Mutational analysis of a nanobody against a bacterial SMI1/KNR4 family protein

The target was a bacterial SMI1/KNR4 family protein: MTEIDQAVKRLVESGLAPRDFMCGCSEEEVNELEEFFGIQLPEAYRYFLERLGKSAGTFLIGTDFLFATLKQLRSEAEDLLETDNAPFRLSSRHFVFAVHQGYQFLFFDALAGDDPPVLHYLEGESEPKEVFPCFSRWLSNAVDDEIKAQEALEKGE

The starting nanobody was: QVQLQESGGGLVEAGGSLRLSCLGSGLTSTLLGNGWFRQAPGKEREFVASIRGRTGKTNYADSVKGRFTISRDNAKNTVYLQMSSLKPEDTAVYYCAGDLKLFLYVWGQGTQVTVSS

Modelled complex:
């Protein structure tokens, strides 16, 4: 949780998600997701949702990852896999937490610990790849990458 | 290392048309797709249009559907946004974006579009 808190702090301080533009899920909203999917969400992801799950300013613009969209993401990911004719299939343990423009998604195995590895599927590839050893590391990297991109834009590159 | 440079912005009357260009240089073959975003004064940057590098499939914000068209000329490393039936609410800085990896965008510097009534 400390890694997530520090990533959120950097995100707020950068101006990408000022506190006025940041809103987390309630406990009831997270429980709703768990009931809908029939799974228990990993502690790190639940903690993320409680901080950023409903609004996160401009963080991850162009990506569907907020609470209002989460119930649709699995079917979007399954549609992509089917369109690709991929041999890989999502299991009941998998939770899709982000979909980018309909051609790539991020997911984890909800039973792989409190801070599970993050996997990435990209259209045209037959198999997903593990891209981070845990969710908190993914979040920290995503925040830092967007801060760097914002800084490059402000400096005129 | 990818660099993006927008051009083609300017002042145009409502109902008019304008074509924006986004020239890519460097390792543009690493881009998974391209997009256009815009930011009006006092508002957050918002999605306008995207085009997938592999398939050419396009996506549009509801506010611009039927009026704007994104396209790509691979031989020129250039992405276009053809804007038609422009409205004053389309006034914004328009940013070209290149889709790198893990949902990260590389951004151009932006080009101003001003639609007068």
């Amino acid at each position: 949780m400390t890694e997530i808190d520090q990533a959120v702090k950097r995100l707020v301080e950068s101006g990408l998600a000022p506190r006025d533009f940041m809103c987390g899920c309630s406990e009831e909203e997270v429980n709703e997701l768990e009931e809908f999917f029939g799974i228990q969400l990993p502690e790190a992801y639940r903690y993320f949702l409680e901080r950023l799950g409903k609004s996160a300013g401009t963080f991850l613009i162009g990506t569907d990852f907020l609470f209002a969209t989460l119930k649709q993401l699995r079917s979007e990911a399954e549609d992509l896999l089917e369109t690709d004719n991929a041999p890989f299939r999502l299991s009941s343990r998998h939770f899709v937490f982000a979909v980018h423009q309909g051609y790539q998604f991020l997911f984890f195995d909800a039973l792989a610990g409190d801070d599970p590895p993050v996997l990435h599927y990209l259209e045209g590839e037959s198999e997903p790849k593990e891209v981070f050893p845990c969710f908190s590391r993914w979040l920290s990297n995503a925040v830092d990458d967007e801060i760097k991109a914002q800084e490059a834009l402000e400096k005129g590159e | 290392q990818v660099q993006l440079q927008e051009s083609g912005g300017g002042l145009v009357e409502a109902g008019g048309s304008l074509r924006l260009s986004c020239l890519g240089s460097g390792l543009t073959s690493t881009l998974l797709g391209n997009g256009w975003f815009r930011q009006a004064p006092g508002k957050e940057r918002e999605f306008v249009a995207s085009i997938r590098g592999r398939t050419g499939k396009t996506n549009y914000a509801d506010s611009v559907k039927g009026r704007f068209t994104i396209s790509r000329d691979n031989a020129k490393n250039t992405v276009y946004l053809q804007m038609s039936s422009l409205k004053p609410e389309d006034t914004a800085v328009y940013y070209c974006a290149g889709d790198l990896k893990l949902f990260l965008y590389v951004w151009g510097q932006g080009t101003q579009v001003t639609v007068s009534s």

All structures and binding outcomes described here were computed, not measured.

Round 1 tested R52→N + D99→A. Binder R52 (CDR2) had formed a salt bridge with target E123, lain against Y103 and hydrogen-bonded to the Q101 and G102 backbone. Binder D99 (CDR3) had hydrogen-bonded to target H100 and Y103. The variant was predicted to bind far worse. It could not be placed reliably, perhaps because these polar contacts had anchored the complex.

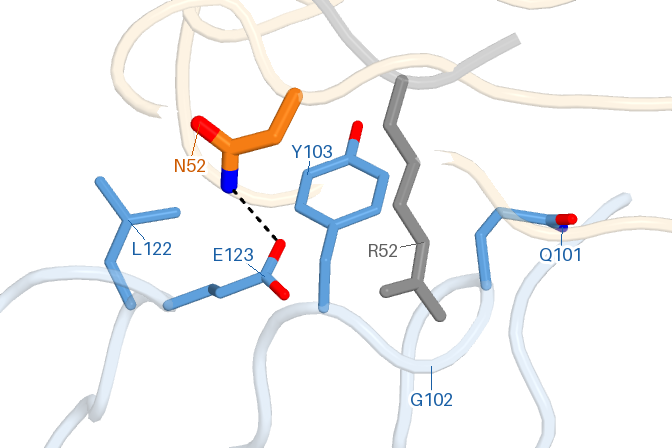
R52→N near target Y103 and E123, with the old side chain gray, the new one orange and target residues blue. The close-ups each come from a single predicted structure, whose polar contacts are dashed; a bond that most other predictions lack is treated as absent in the text.

Round 2 combined L32→Y + R52→W + Y105→S, again replacing the arginine paired with target E123. Binder L32 (CDR1) had touched target Y103, and Y105 (CDR3) had hydrogen-bonded to target H100. The calculation strongly disfavored the set. Both new rings met target Y103, but probably could not offset the lost salt bridge and H100 contact.

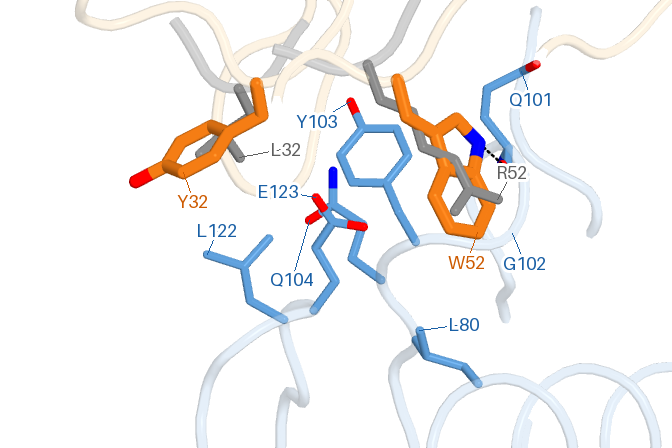
R52→W + L32→Y near target Q101, Y103 and L122.

Round 3 introduced T55→S + F103→L + L104→P. Binder T55 (CDR2) had grazed target E123. In CDR3, F103 had nestled among target T63, A98, H100, Q104, F105 and L106, and L104 against target D145 and E146. The mutations were expected to reduce affinity sharply. Serine and proline kept similar contacts, but L103 met only target L60, suggesting an underfilled pocket.

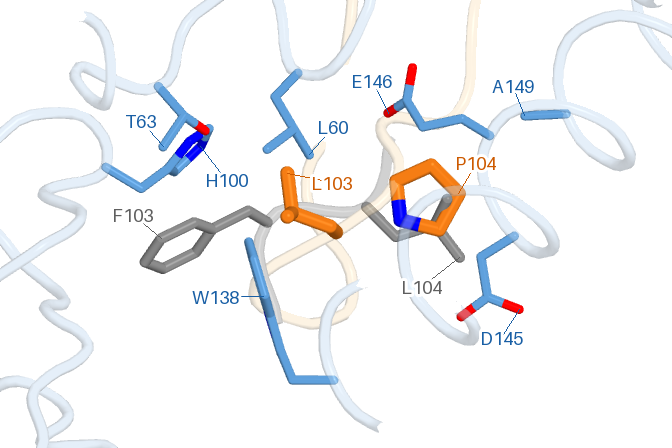
F103→L + L104→P near target L60, H100 and D145.

In round 4, T55→R + Y105→H replaced the threonine near target E123 and the tyrosine bonded to target H100. This was predicted to diminish binding greatly. Both new residues made only glancing contacts, and histidine may have been too short to stand in for tyrosine.

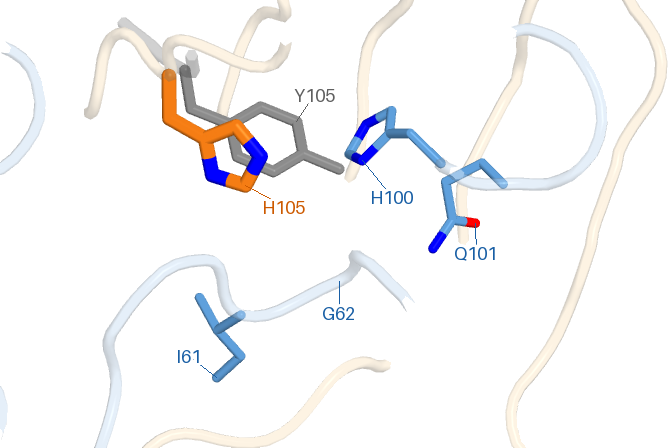
Y105→H near target I61 and H100.

Round 5 tested S50→Y + L104→Y. Binder S50 (CDR2) had hydrogen-bonded to target Q101, and L104 had rested on the target helix at D145 and E146. Predicted binding was essentially unchanged, and the starting design was retained. Y50 engaged target Q101 and Y103, while Y104 touched only target D145 and binder Y105 lost its hydrogen bond. Gains and losses may have cancelled.

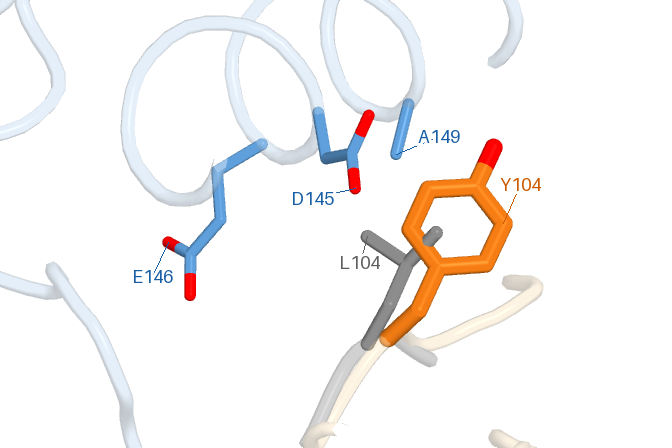
L104→Y near target D145, E146 and A149.

Round 6 applied L104→F + Y105→Q to the CDR3 residues facing that helix and target H100. The pair was predicted to bind worse. F104 still met target D145, but Q105 only brushed target I61 and H100, so losing the tyrosine's packing and hydrogen bond was a plausible cause.

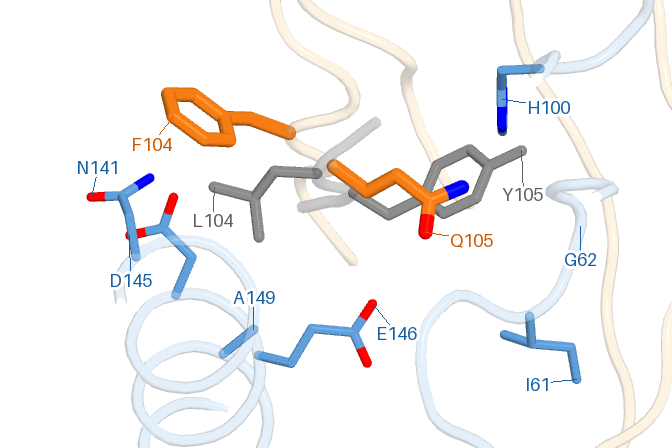
L104→F + Y105→Q near target I61, H100 and D145.

Round 7 combined R52→N + L102→Y + F103→W, replacing the salt-bridging arginine, the pocket phenylalanine and a CDR3 leucine that had touched target H120, V131 and F132. A large reduction in affinity was expected. N52 made only a hydrogen bond to target E123, Y102 lost target H120, and W103 shifted toward target L60 and W138. Lost charge pairing and added bulk could both have contributed.

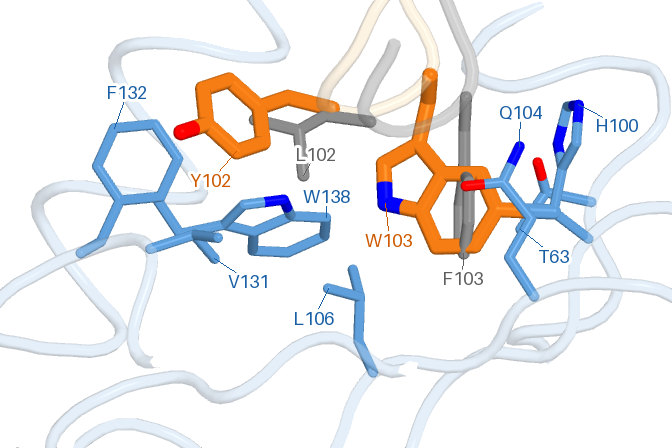
L102→Y + F103→W near target H100, L106, V131 and W138.

In round 8, R52→M + L104→N altered the binder's contacts with target E123 and the acidic helix. The result was heavily disfavored by the calculation. M52 still lay against target Y103, and N104 against target D145, suggesting that packing alone could not replace the arginine's polar bonds.

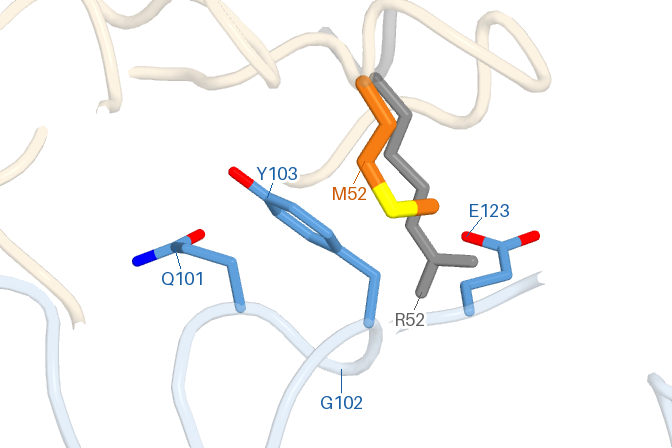
R52→M near target Y103 and E123.

Round 9 introduced S50→F + K57→R + Y105→R. Binder S50 and Y105 had bonded to target Q101 and H100, respectively, while K57 (CDR2) had no consistent partner. The variant was predicted to bind better and became the best design so far. F50 covered target Q101 and Y103, and R57 remained free. R105 bonded to the target I61 backbone and formed a salt bridge with E146. Aromatic packing and charge complementarity may both have helped.

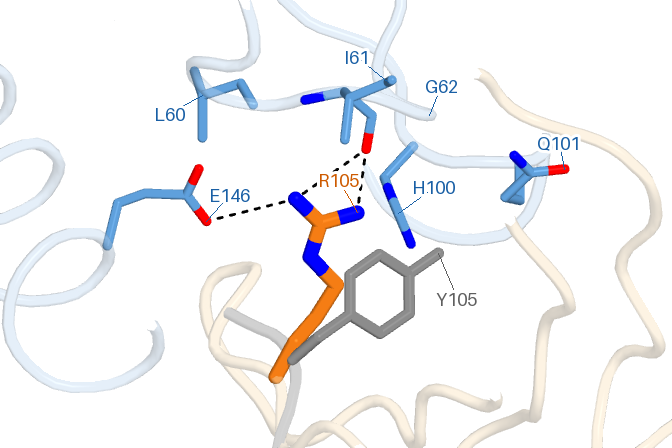
Y105→R near target I61, H100 and E146.

Round 10 tested K101→M + L102→G in CDR3. K101 had touched target L122 and paired with E125, while L102 had lain on target H120 and V131. The mutations were predicted to diminish binding. M101 took over the leucine's site, and the G102 backbone bonded to target W138. This rearrangement probably did not repay the lost salt bridge.

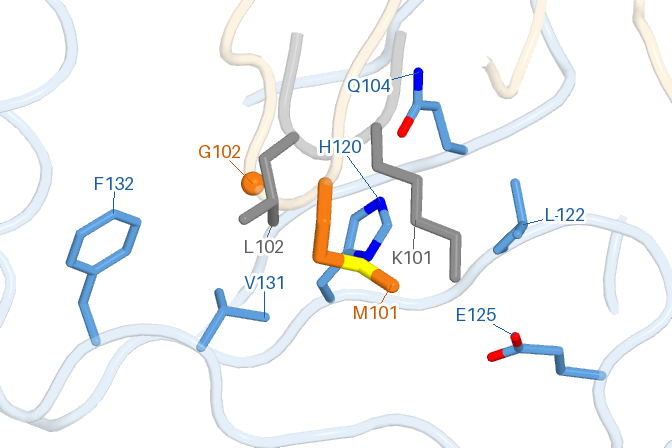
K101→M + L102→G near target H120, E125 and V131.

Round 11 made T28→I + L32→D in CDR1, where T28 had no lasting contact and L32 had touched target Y103 and L122. The calculation favored the pair, and both were carried forward. I28 stayed off the target, D32 still met target Y103, and framework Q109 gained packing against target L153. These contacts did not clearly explain the gain.

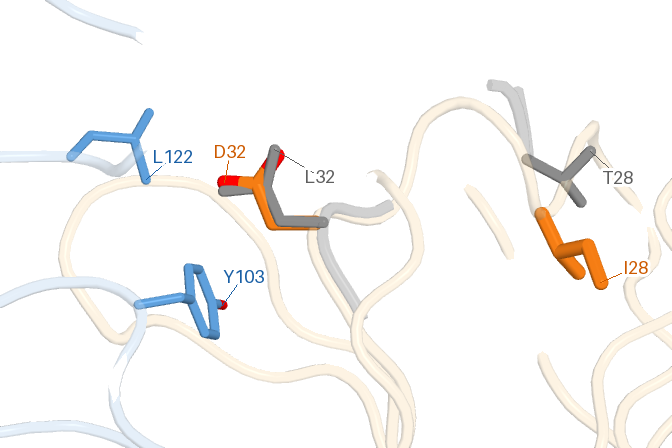
T28→I + L32→D, shown with target Y103 and L122.

In round 12, D32→G + T55→I replaced the aspartate against target Y103 and the threonine skimming target E123. The variant was predicted to bind much worse than the best design so far. G32 scarcely reached target Y103, and I55 found no regular partner. Glycine may have cost packing and loosened CDR1, although its effect was not isolated.

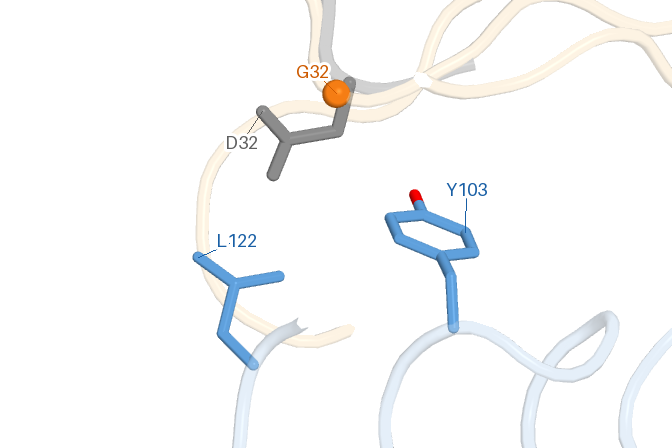
D32→G near target Y103 and L122.

Round 13 tested L104→A alone, shortening the leucine against target D145. It was expected to enhance affinity and was kept. Alanine preserved that contact, and neighboring binder R105 gained packing with target L60. A small side chain may have let CDR3 settle more comfortably beside the acidic helix.

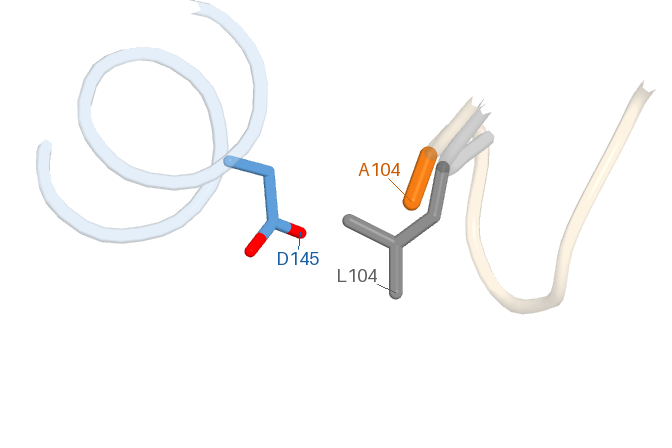
L104→A beside target D145.

Round 14 made R54→I in CDR2, where the arginine had only grazed target E123 and G124. The calculation was indifferent, and the mutation was not adopted. Isoleucine made no sustained contact, consistent with a peripheral position.

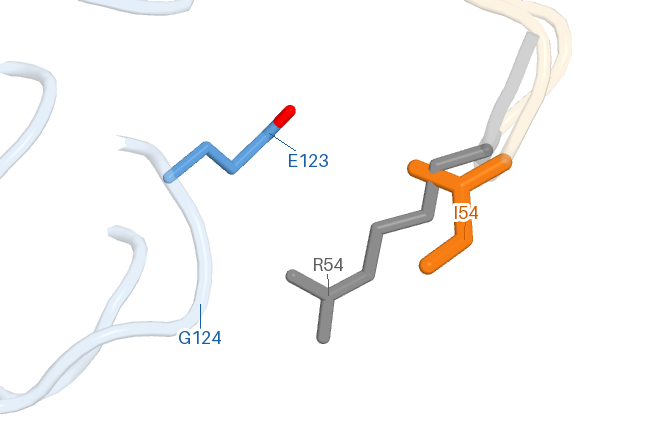
R54→I near target E123 and G124.

Round 15 combined L102→I + F103→I + R105→Y. These residues had contacted, in order, target H120 and V131, the H100 pocket, and target L60, I61 and E146. The set was predicted to bind worse. I102 lost target H120, I103 kept the pocket contacts, and Y105 made hydrogen bonds but no salt bridge. The missing charge or a poorer fit of the isoleucines could have been responsible.

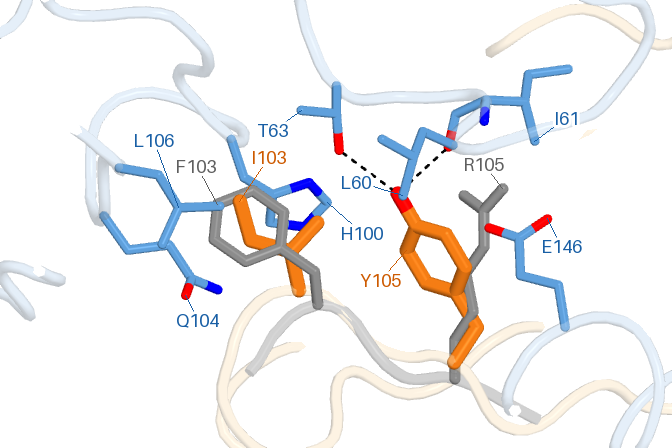
F103→I + R105→Y near target T63, H100 and E146.

In round 16, F50→S restored the original serine in place of the ring on target Q101 and Y103. The reversion was expected to reduce affinity. Serine hydrogen-bonded to target Q101 but did not reach Y103, implying that aromatic packing was worth more here.

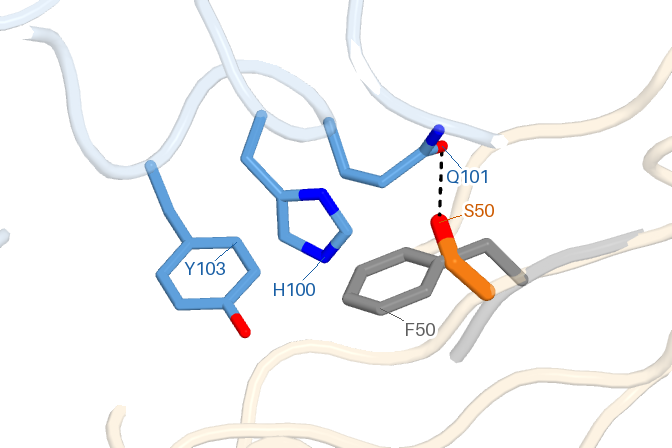
F50→S near target Q101 and Y103.

Round 17 tested R52→G, removing the side chain that had lain on target Y103 and paired with E123. It was disfavored by the calculation. The adjacent binder G53 backbone picked up a hydrogen bond to target E123, apparently too little to replace the arginine's charge and packing.

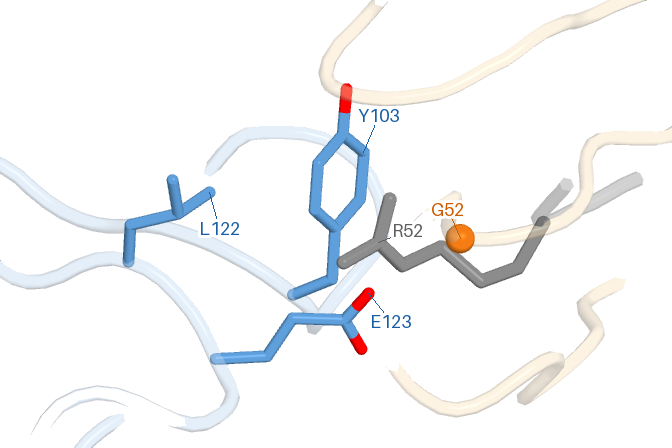
R52→G near target Y103, L122 and E123.

Round 18 introduced N59→S + R105→S. Binder N59 (CDR2) had bonded to both the backbone and side chain of target Q101, and R105 had engaged target L60, I61 and E146. Weaker binding was predicted. S59 kept only the side-chain bond and S105 merely brushed target A149, so both serines were probably too short.

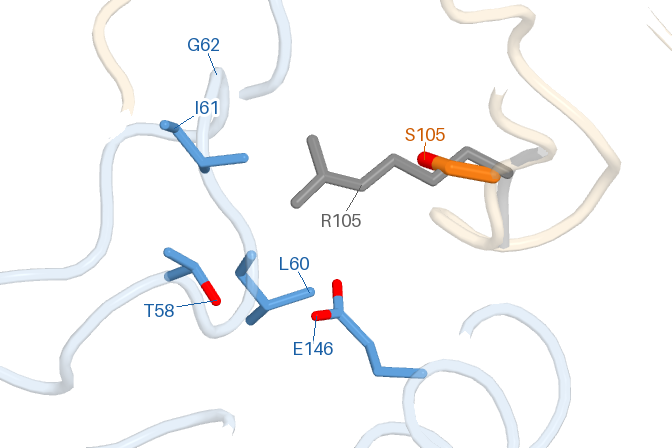
R105→S near target L60, I61 and E146.

The best design overall carried T28→I + L32→D + S50→F + K57→R + L104→A + Y105→R and was predicted to bind far better than the start, with a confidently modelled interface. Its sequence was: QVQLQESGGGLVEAGGSLRLSCLGSGLISTLDGNGWFRQAPGKEREFVAFIRGRTGRTNYADSVKGRFTISRDNAKNTVYLQMSSLKPEDTAVYYCAGDLKLFARVWGQGTQVTVSS

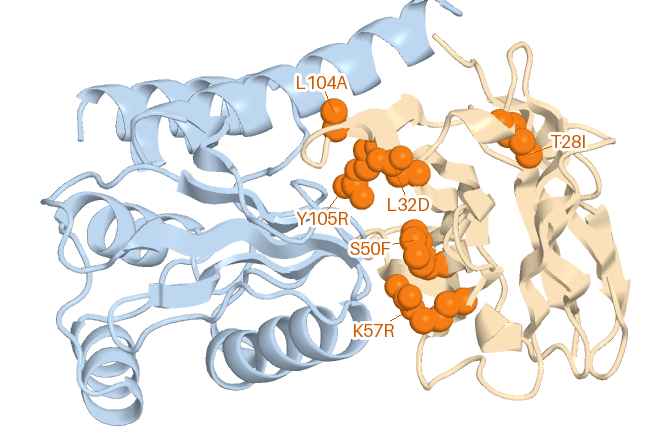
The final complex, with the target pale blue, the binder pale orange and side chains differing from the start as orange spheres.

The predictions favored a binder that paired arginines with the target's glutamates and packed closely around target H100 to Y103. In CDR2, this meant an aromatic F50 over target Q101 and Y103, and R52 opposite target E123, each supported by a single mutation. In the final model, R57 also paired with target E123 and N59 bonded to target Q101. In CDR3, the favored arrangement had D99 bonding to target H100 and Y103, hydrophobic L102 on target H120 and V131, F103 in the pocket, a small A104 beside target D145, and R105 reaching target E146. Of these, only position 104 was tested alone, and CDR1 I28 and D32 were favored only as a pair. The calculations generally disfavored designs that removed the charge at binder position 52, replaced F103, put short polar residues at 105, or placed glycine at 32 or 102.